# Reading a minibinder's interface with a GAF domain protein

Our target is a GAF domain-containing protein from a Marinimicrobia bacterium, and our binder is a helical miniprotein of 64 residues.

The target sequence: MNAKAERYQKVMTTLDALIGTKEGKYEVDDIGKMALISWALKHHFPEFIFVGFYIASRTKILTIGPYQGDVMACGTIPFGKGVCGVAAETGETVIVEDVDQFPGYISCDSETKSEIVVPVMRDGEVTALLDVDCGQKNSFDATDENGLQETVKRFLKV

The starting binder: MEALERLKRIYDNFDEDVVELVAEALKALRAEKDIRAYKIYKTIFKQAANDEETAERIDRLLEQ

In silico complex, binder last:
Amino acid sequence: MNAKAERYQKVMTTLDALIGTKEGKYEVDDIGKMALISWALKHHFPEFIFVGFYIASRTKILTIGPYQGDVMACGTIPFGKGVCGVAAETGETVIVEDVDQFPGYISCDSETKSEIVVPVMRDGEVTALLDVDCGQKNSFDATDENGLQETVKRFLKV
Amino acid sequence: MEALERLKRIYDNFDEDVVELVAEALKALRAEKDIRAYKIYKTIFKQAANDEETAERIDRLLEQ
């Protein structure tokens, strides 16, 4: 297991502790899970300059949800537009090695150089997106896709 | 790989006159079984189309 994959394992251990309650009296809701996931990812990957969720609406609009990071997030993004909009429209993970080379990139800040977006799917529909940005090009690969997809699976599980 | 680079270059000057070139490159992605890239770039170009007719023409060419 490479060093990045080990960091994602530490994220999973952190999330299991944060979301798994031994008392069972209160459950963490979706907003809380998103906040805790964003925190755990940022905690173990301080180099991520944005880690957060967009919430999909029935009107095909993404709205900013819980996030961590120092860069300004777009408040709303239509399906089909930008990295997030393409991920929402296609239901596919989108890995952007260099935002300057991504056709139709929407910039809400100048610091992002690479990005990965993982859709949260329920019953074949995108209900949210997990969005992660770095300030360096080529920051994301298959290890990040696998780790972030595992994070989304934990979000979807009770 | 070569199809992805063509699509990126076409995007800079995309209009209705190059829709057939877009469709050819998208078909190449599909033939290479790069289905994720196919879906992503099809979406990008349909969004870049400024009218519904051009976006629909992309779909029609891909169905052939």

The site on the target includes a nonpolar patch of Val86, Val94, Phe102 and Pro103. Around it lie Gly80, Lys81, Thr90 and the acidic Glu89, Glu92 and Glu145. The binder faces it mainly with helix 3, and helix 1 adds Tyr11.

Every structure and outcome here is a computed prediction, with no laboratory measurement behind it. Each trial modifies the current lead, initially the starting binder, and is compared with it.

## Trial 1

We begin with valine in place of both Ile40 and Thr43, and serine in place of Gln47. The predicted effect on binding is favorable, and this becomes the current lead.

Val40 keeps target Val86 but gives up Val94. Where threonine touched only target Glu89, Val43 also reaches Gly80, Val86 and Thr90. Gln47 simply rested on target Gly80, whereas Ser47 hydrogen-bonds to that residue's backbone and, through its own backbone, to Lys81. Better nonpolar packing and new hydrogen bonds could both contribute.

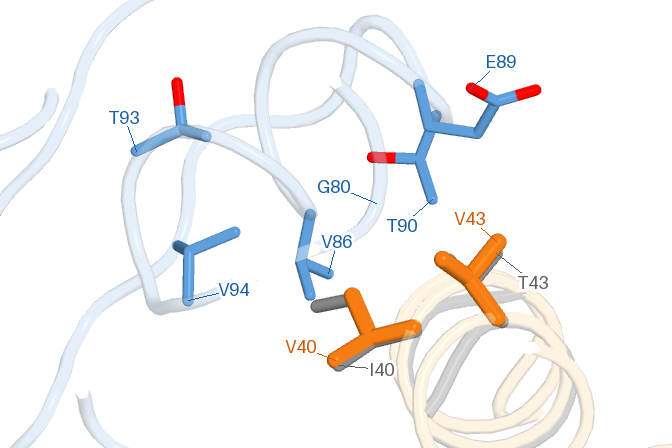
Valines at binder positions 40 and 43 near target Val86, Glu89, Thr90 and Val94, with old side chains gray, new ones orange and target residues blue. Only one of the repeated predictions is pictured each time, with dashes for its possible hydrogen bonds; the text goes by what most predictions agree on, which may be fewer bonds.

## Trial 2

Glycine in place of Tyr11, methionine in place of Arg36 and lysine in place of Ser47 produce much looser predicted binding.

The variant cannot be placed reliably, so we reason from what is removed: a ring against target Pro103 and Gly104, salt bridges to Glu92 and Glu145, and serine's hydroxyl. Any of these losses could matter.

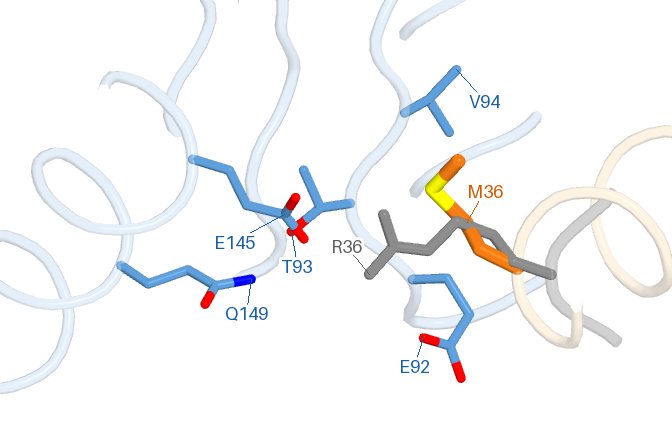
Methionine in place of binder Arg36, with target Glu92 and Glu145.

## Trial 3

Modelling threonine in place of Val18, glycine in place of Lys33 and alanine in place of Asn50 suggests better binding, and we carry all three forward.

These positions, in helix 2 and the loops, make no lasting target contact before or after. Binder Ser47 gains packing against target Gly80, but the contacts do not really explain the improvement.

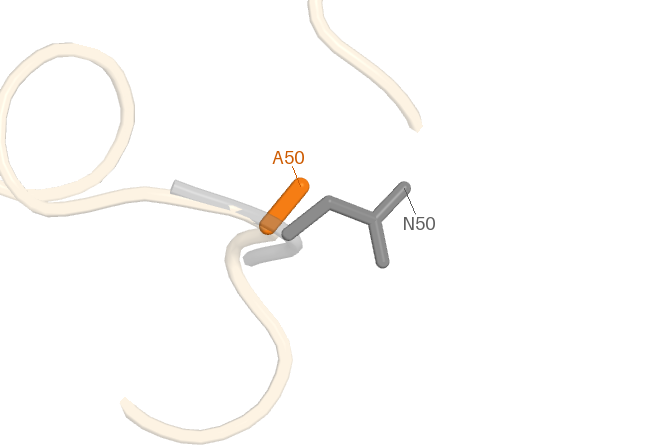
Alanine in place of binder Asn50, with no target residue close enough to draw.

## Trial 4

For histidine in place of both Lys8 and Val43, with tryptophan in place of Val40, the computed call is strongly unfavorable.

No dependable complex emerges. In the current lead, Lys8 touches target Pro103 and both valines sit against Val86. Rings may be too bulky for that closely packed center.

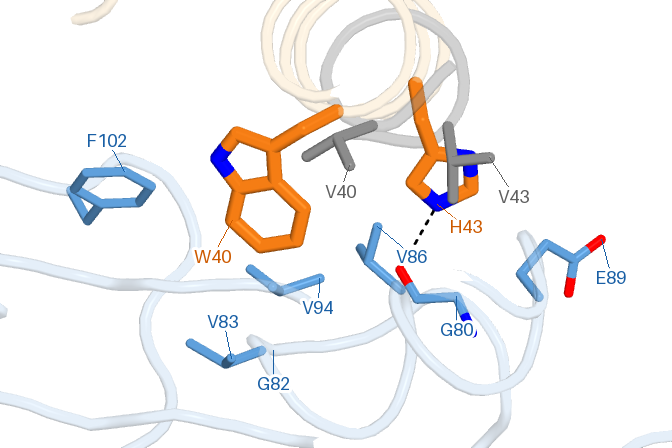
Tryptophan at binder position 40 and histidine at 43, with target Val86, Glu89 and Phe102.

## Trial 5

Leucine in place of Tyr11 and aspartate in place of Ser47 give far weaker predicted binding.

Asp47 forms a salt bridge with target Lys81, but serine's hydrogen bonds disappear. Leu11 holds target Pro103 without reaching Gly104, and binder Lys8 and Tyr41 both lose Pro103. The new charge pair apparently cannot compensate, even with a new hydrogen bond from binder Lys39 to target Thr90.

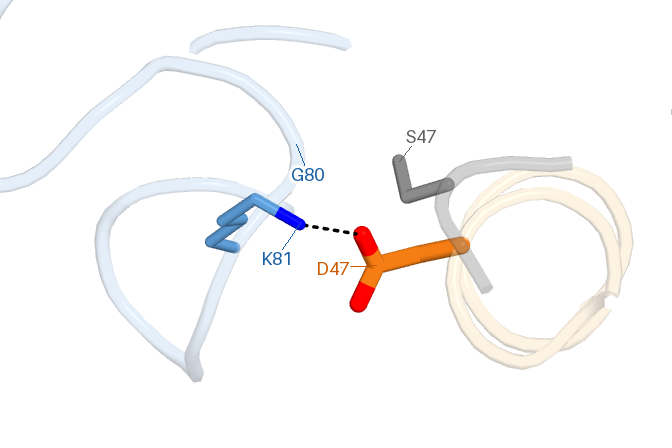
Aspartate in place of binder Ser47, beside target Gly80 and Lys81.

## Trial 6

Evaluating arginine in place of Tyr11, glutamate in place of Arg36 and leucine in place of Lys39 suggests much poorer binding.

The binding geometry is left uncertain. Arg36 and Lys39 both paired with target Glu92, so this variant removes both positive partners and adds a probably repulsive acid, besides losing the tyrosine ring.

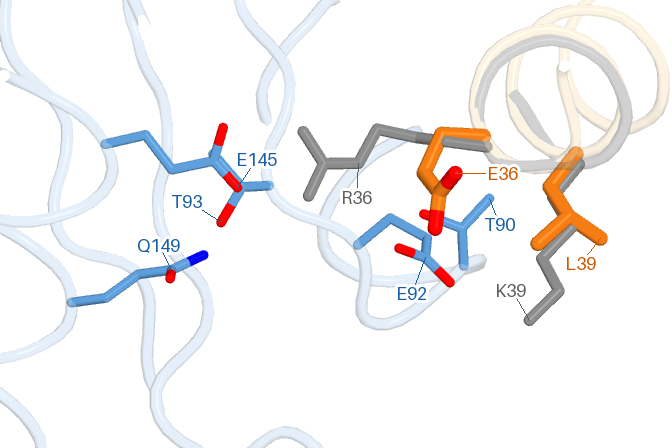
Glutamate at binder position 36 and leucine at 39, laid onto the earlier design's pose near target Glu92 and Glu145.

## Trial 7

With glutamine in place of Lys8 and valine in place of Ile44, the prediction is unfavorable.

Gln8 keeps target Pro103 and adds a hydrogen bond to the Gln101 backbone. Val44 still touches target Phe102 and Pro103, and binder Val40 gains Phe102, while Ser47 loses its packing against Gly80. Perhaps the shorter valine fills the space less well.

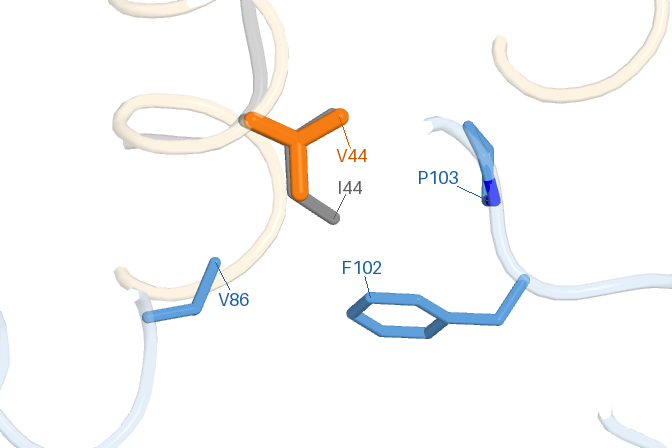
Valine in place of binder Ile44, with target Val86, Phe102 and Pro103.

## Trial 8

Leucine in place of Tyr11, with arginine in place of both Val40 and Tyr41, produces far looser modelled binding.

No trustworthy arrangement is found. Both tyrosines lay against target Pro103, and Val40 against Val86. Long, charged side chains are probably poor partners for this nonpolar surface.

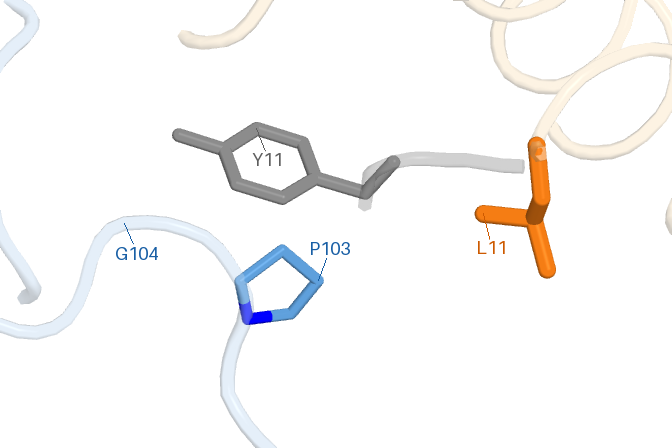
Leucine in place of binder Tyr11, laid onto the earlier design's pose beside target Pro103 and Gly104.

## Trial 9

Modelling tyrosine in place of Lys8, glutamate in place of Arg36 and phenylalanine in place of Val43 points to much poorer binding.

The binder's position is unresolved. An acid now replaces the partner of target Glu92 and Glu145, and a ring may crowd Val86, Glu89 and Thr90, where valine fitted.

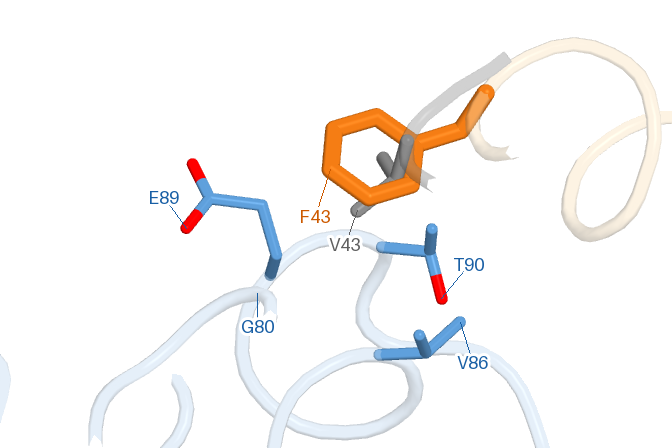
Phenylalanine in place of binder Val43, with target Val86, Glu89 and Thr90.

## Trial 10

For alanine in place of Val19, serine in place of Arg36 and leucine in place of Ile44, the predicted effect is strongly unfavorable.

There is no reliable complex to inspect. Val19 had no stable target contact. Serine cannot replace arginine's salt bridges, and leucine's different branching may suit target Phe102 and Pro103 less well.

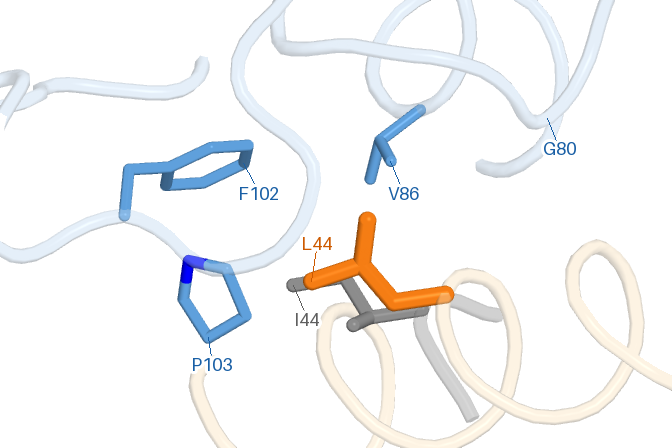
Leucine in place of binder Ile44, near target Phe102 and Pro103.

## Trial 11

Histidine in place of Arg36 and tryptophan in place of Val43 give much looser predicted binding.

The docking is again uncertain. Histidine, shorter and mostly neutral, is a poor partner for the target's glutamates, and tryptophan probably overfills the space beside target Val86.

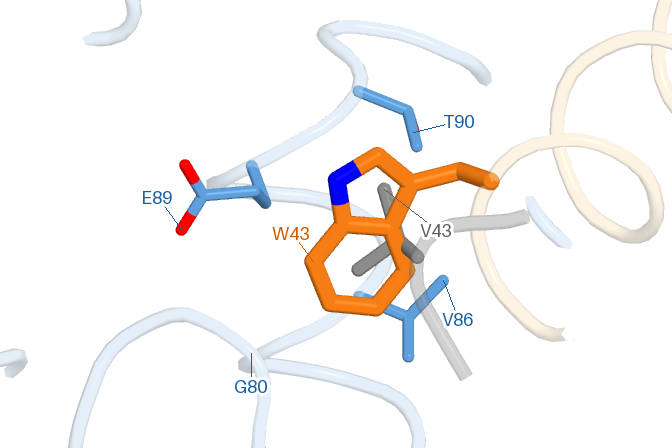
Tryptophan in place of binder Val43, with target Val86, Glu89 and Thr90.

## Trial 12

The calculation for arginine in place of Lys39 and alanine in place of Ile44 suggests poorer binding.

Arg39 keeps the salt bridge to target Glu92 but not the packing, and binder Arg36 loses its own bridge there. Ala44 still touches target Phe102 and Pro103, with less surface to offer. Binder Lys8 trades Pro103 for target Glu97 and Gln101, and Tyr11 loses Gly104. Preserving charge and nonpolar character seems insufficient here.

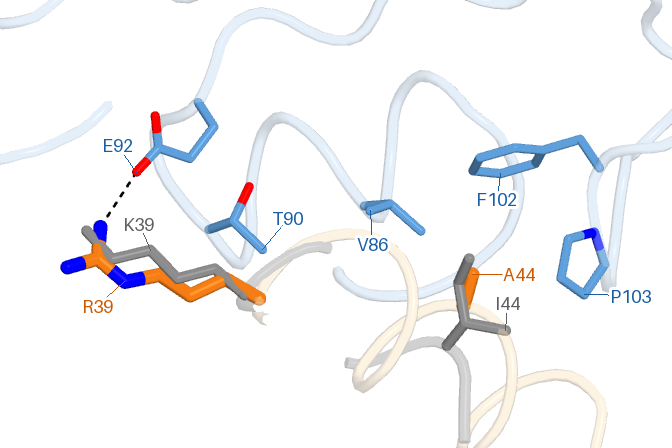
Arginine at binder position 39 and alanine at 44, with target Glu92, Phe102 and Pro103.

## Trial 13

With serine in place of Glu2 and arginine in place of Lys42, the computed call is favorable, giving us a new current lead.

Neither position, one near the N-terminus and one on helix 3, touches the target consistently in either design. Removing an acid might suit this acidic site, but the contacts offer no explanation.

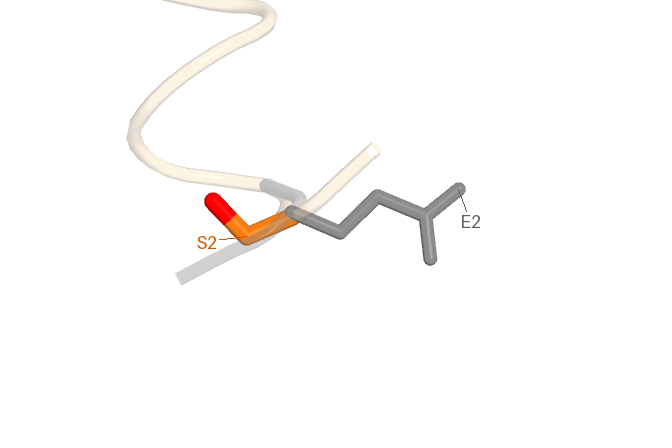
Serine in place of binder Glu2, with no target residue close enough to draw.

## Trial 14

Arginine in place of Tyr11, lysine in place of Arg36 and isoleucine in place of Val43 produce far looser predicted binding.

Lys36 touches target Glu92 but forms neither of arginine's salt bridges, so charge alone appears inadequate. Arg11 keeps target Pro103 and loses Gly104. Ile43 adds target Gly80, yet binder Val40 moves from Val86 to Glu92 and Val94, and Tyr41 leaves Pro103.

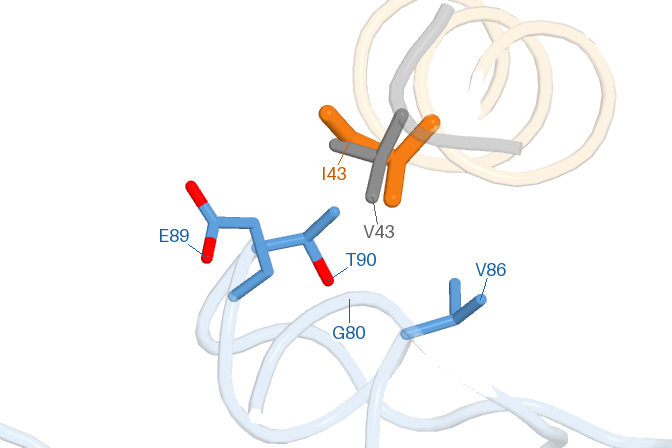
Isoleucine in place of binder Val43, with target Gly80, Val86, Glu89 and Thr90.

## Trial 15

Modelling proline in place of Lys8, isoleucine in place of Tyr11 and glutamate in place of Lys39 suggests much poorer binding.

No credible placement results. Proline may distort helix 1, isoleucine lacks the flat ring that covered target Pro103, and glutamate likely repels lysine's former partner, Glu92.

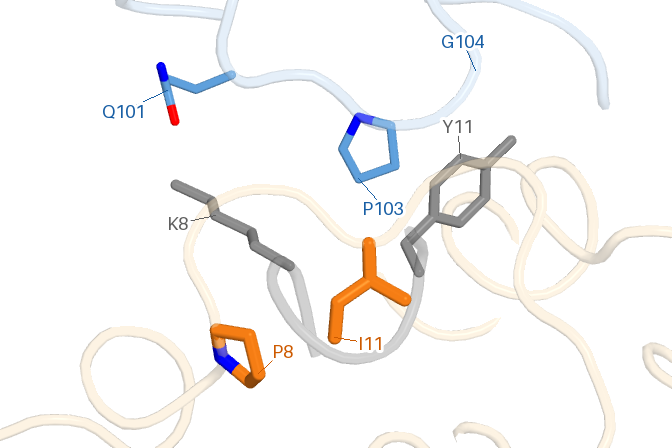
Proline at binder position 8 and isoleucine at 11, with target Gln101, Pro103 and Gly104.

## Trial 16

For threonine in place of Asn13 and leucine in place of Thr54, the predicted effect is about neutral, and the current lead stays.

These positions, on helices 1 and 4, have no persistent target contact before or after, consistent with so little change.

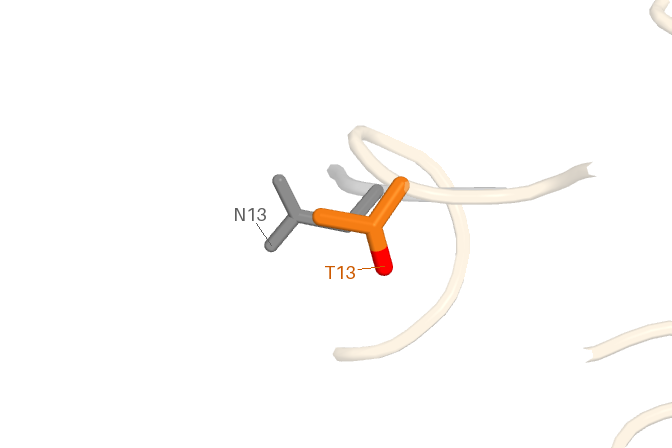
Threonine in place of binder Asn13, with no target residue close enough to draw.

## Trial 17

Glutamate in place of Lys8, asparagine in place of Arg36 and isoleucine in place of Val40 give much weaker computed binding.

The complex is poorly defined. Isoleucine sat against target Val86 in the starting binder, so suspicion falls more on the lost salt bridges or the new acid near target Pro103.

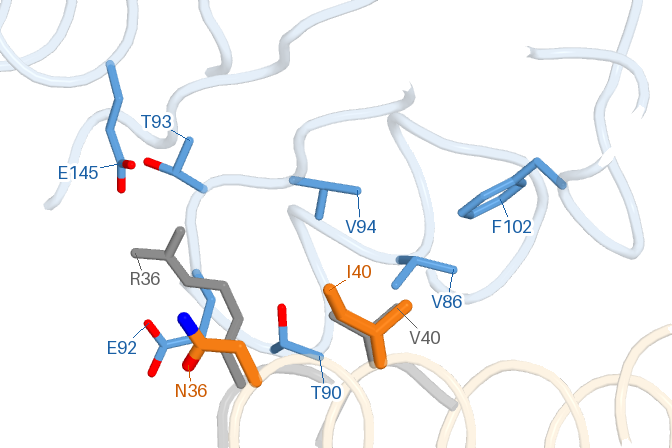
Asparagine at binder position 36 and isoleucine at 40, with target Val86, Glu92, Val94 and Glu145.

## Trial 18

Evaluating histidine in place of Tyr11, leucine in place of Val43 and methionine in place of Ile44 suggests far poorer binding.

His11 trades target Gly104 for Gln101 and a hydrogen bond to the Asp100 backbone. Leu43 keeps valine's partners, and Met44 adds target Val86. However, binder Ser47 loses its hydrogen bond to Gly80, and Tyr41 loses Pro103. Longer side chains may unsettle helix 3.

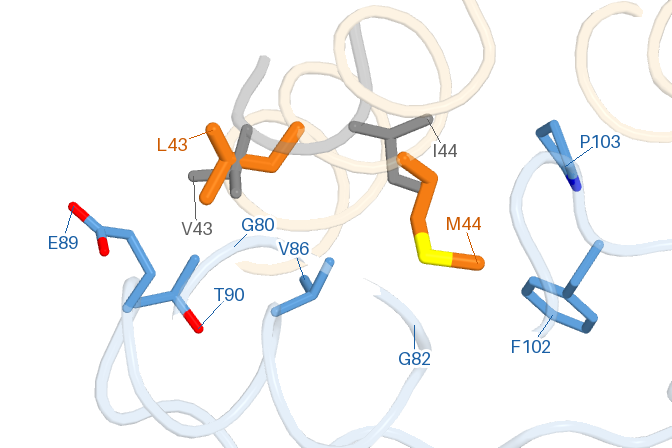
Leucine at binder position 43 and methionine at 44, with target Gly80, Val86, Phe102 and Pro103.

## Trial 19

With tyrosine in place of both Lys39 and Val40, and valine in place of Tyr41, the prediction is strongly unfavorable.

Tyr40 reaches beyond target Val86 to Val83, Phe102 and Pro103, hydrogen-bonding to the proline's backbone, and Val41 keeps Pro103. But the binder shifts: neither Tyr39 nor Arg36 pairs with target Glu92, and Ile44 leaves Phe102. One well-connected ring seems to come at its neighbors' expense.

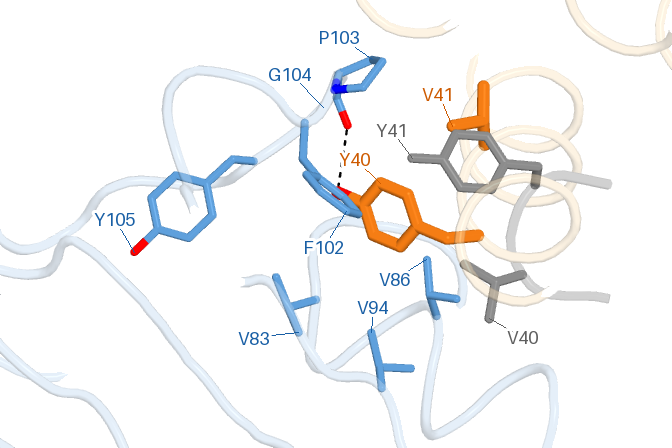
Tyrosine at binder position 40 and valine at 41, with target Val83, Val86, Phe102 and Pro103.

## What this target wants

The best design comes from trial 13 and includes the substitutions from trials 1 and 3. It has a confidently modelled interface and is predicted to bind far better than the starting binder.

Its sequence: MSALERLKRIYDNFDEDTVELVAEALKALRAEGDIRAYKVYRVIFKSAAADEETAERIDRLLEQ

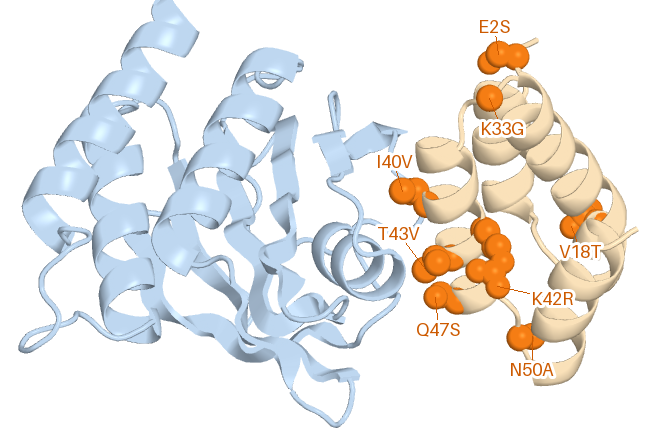
The whole final complex, with the target pale blue, the binder pale orange and side chains that differ from the start as orange spheres.

Because substitutions always come in groups, our lessons about single positions are inferences. The predictions favor a compact nonpolar center on binder helix 3, with valines at 40 and 43 against target Val86 and isoleucine at 44 against Phe102 and Pro103. Binder Tyr11, Tyr41 and Lys8 complete the cover around that proline.

At one edge, they favor binder Arg36 paired with target Glu92 and Glu145, supported by Lys39. At the other, they favor a small serine at 47, hydrogen-bonding with target Gly80 and Lys81.

They argue against bulky residues at binder positions 40 and 43, smaller or reshaped ones at 44, acids at 36 or 39, and replacing Tyr11 or Arg36. Above all, they disfavor gaining a new contact at the cost of this existing arrangement.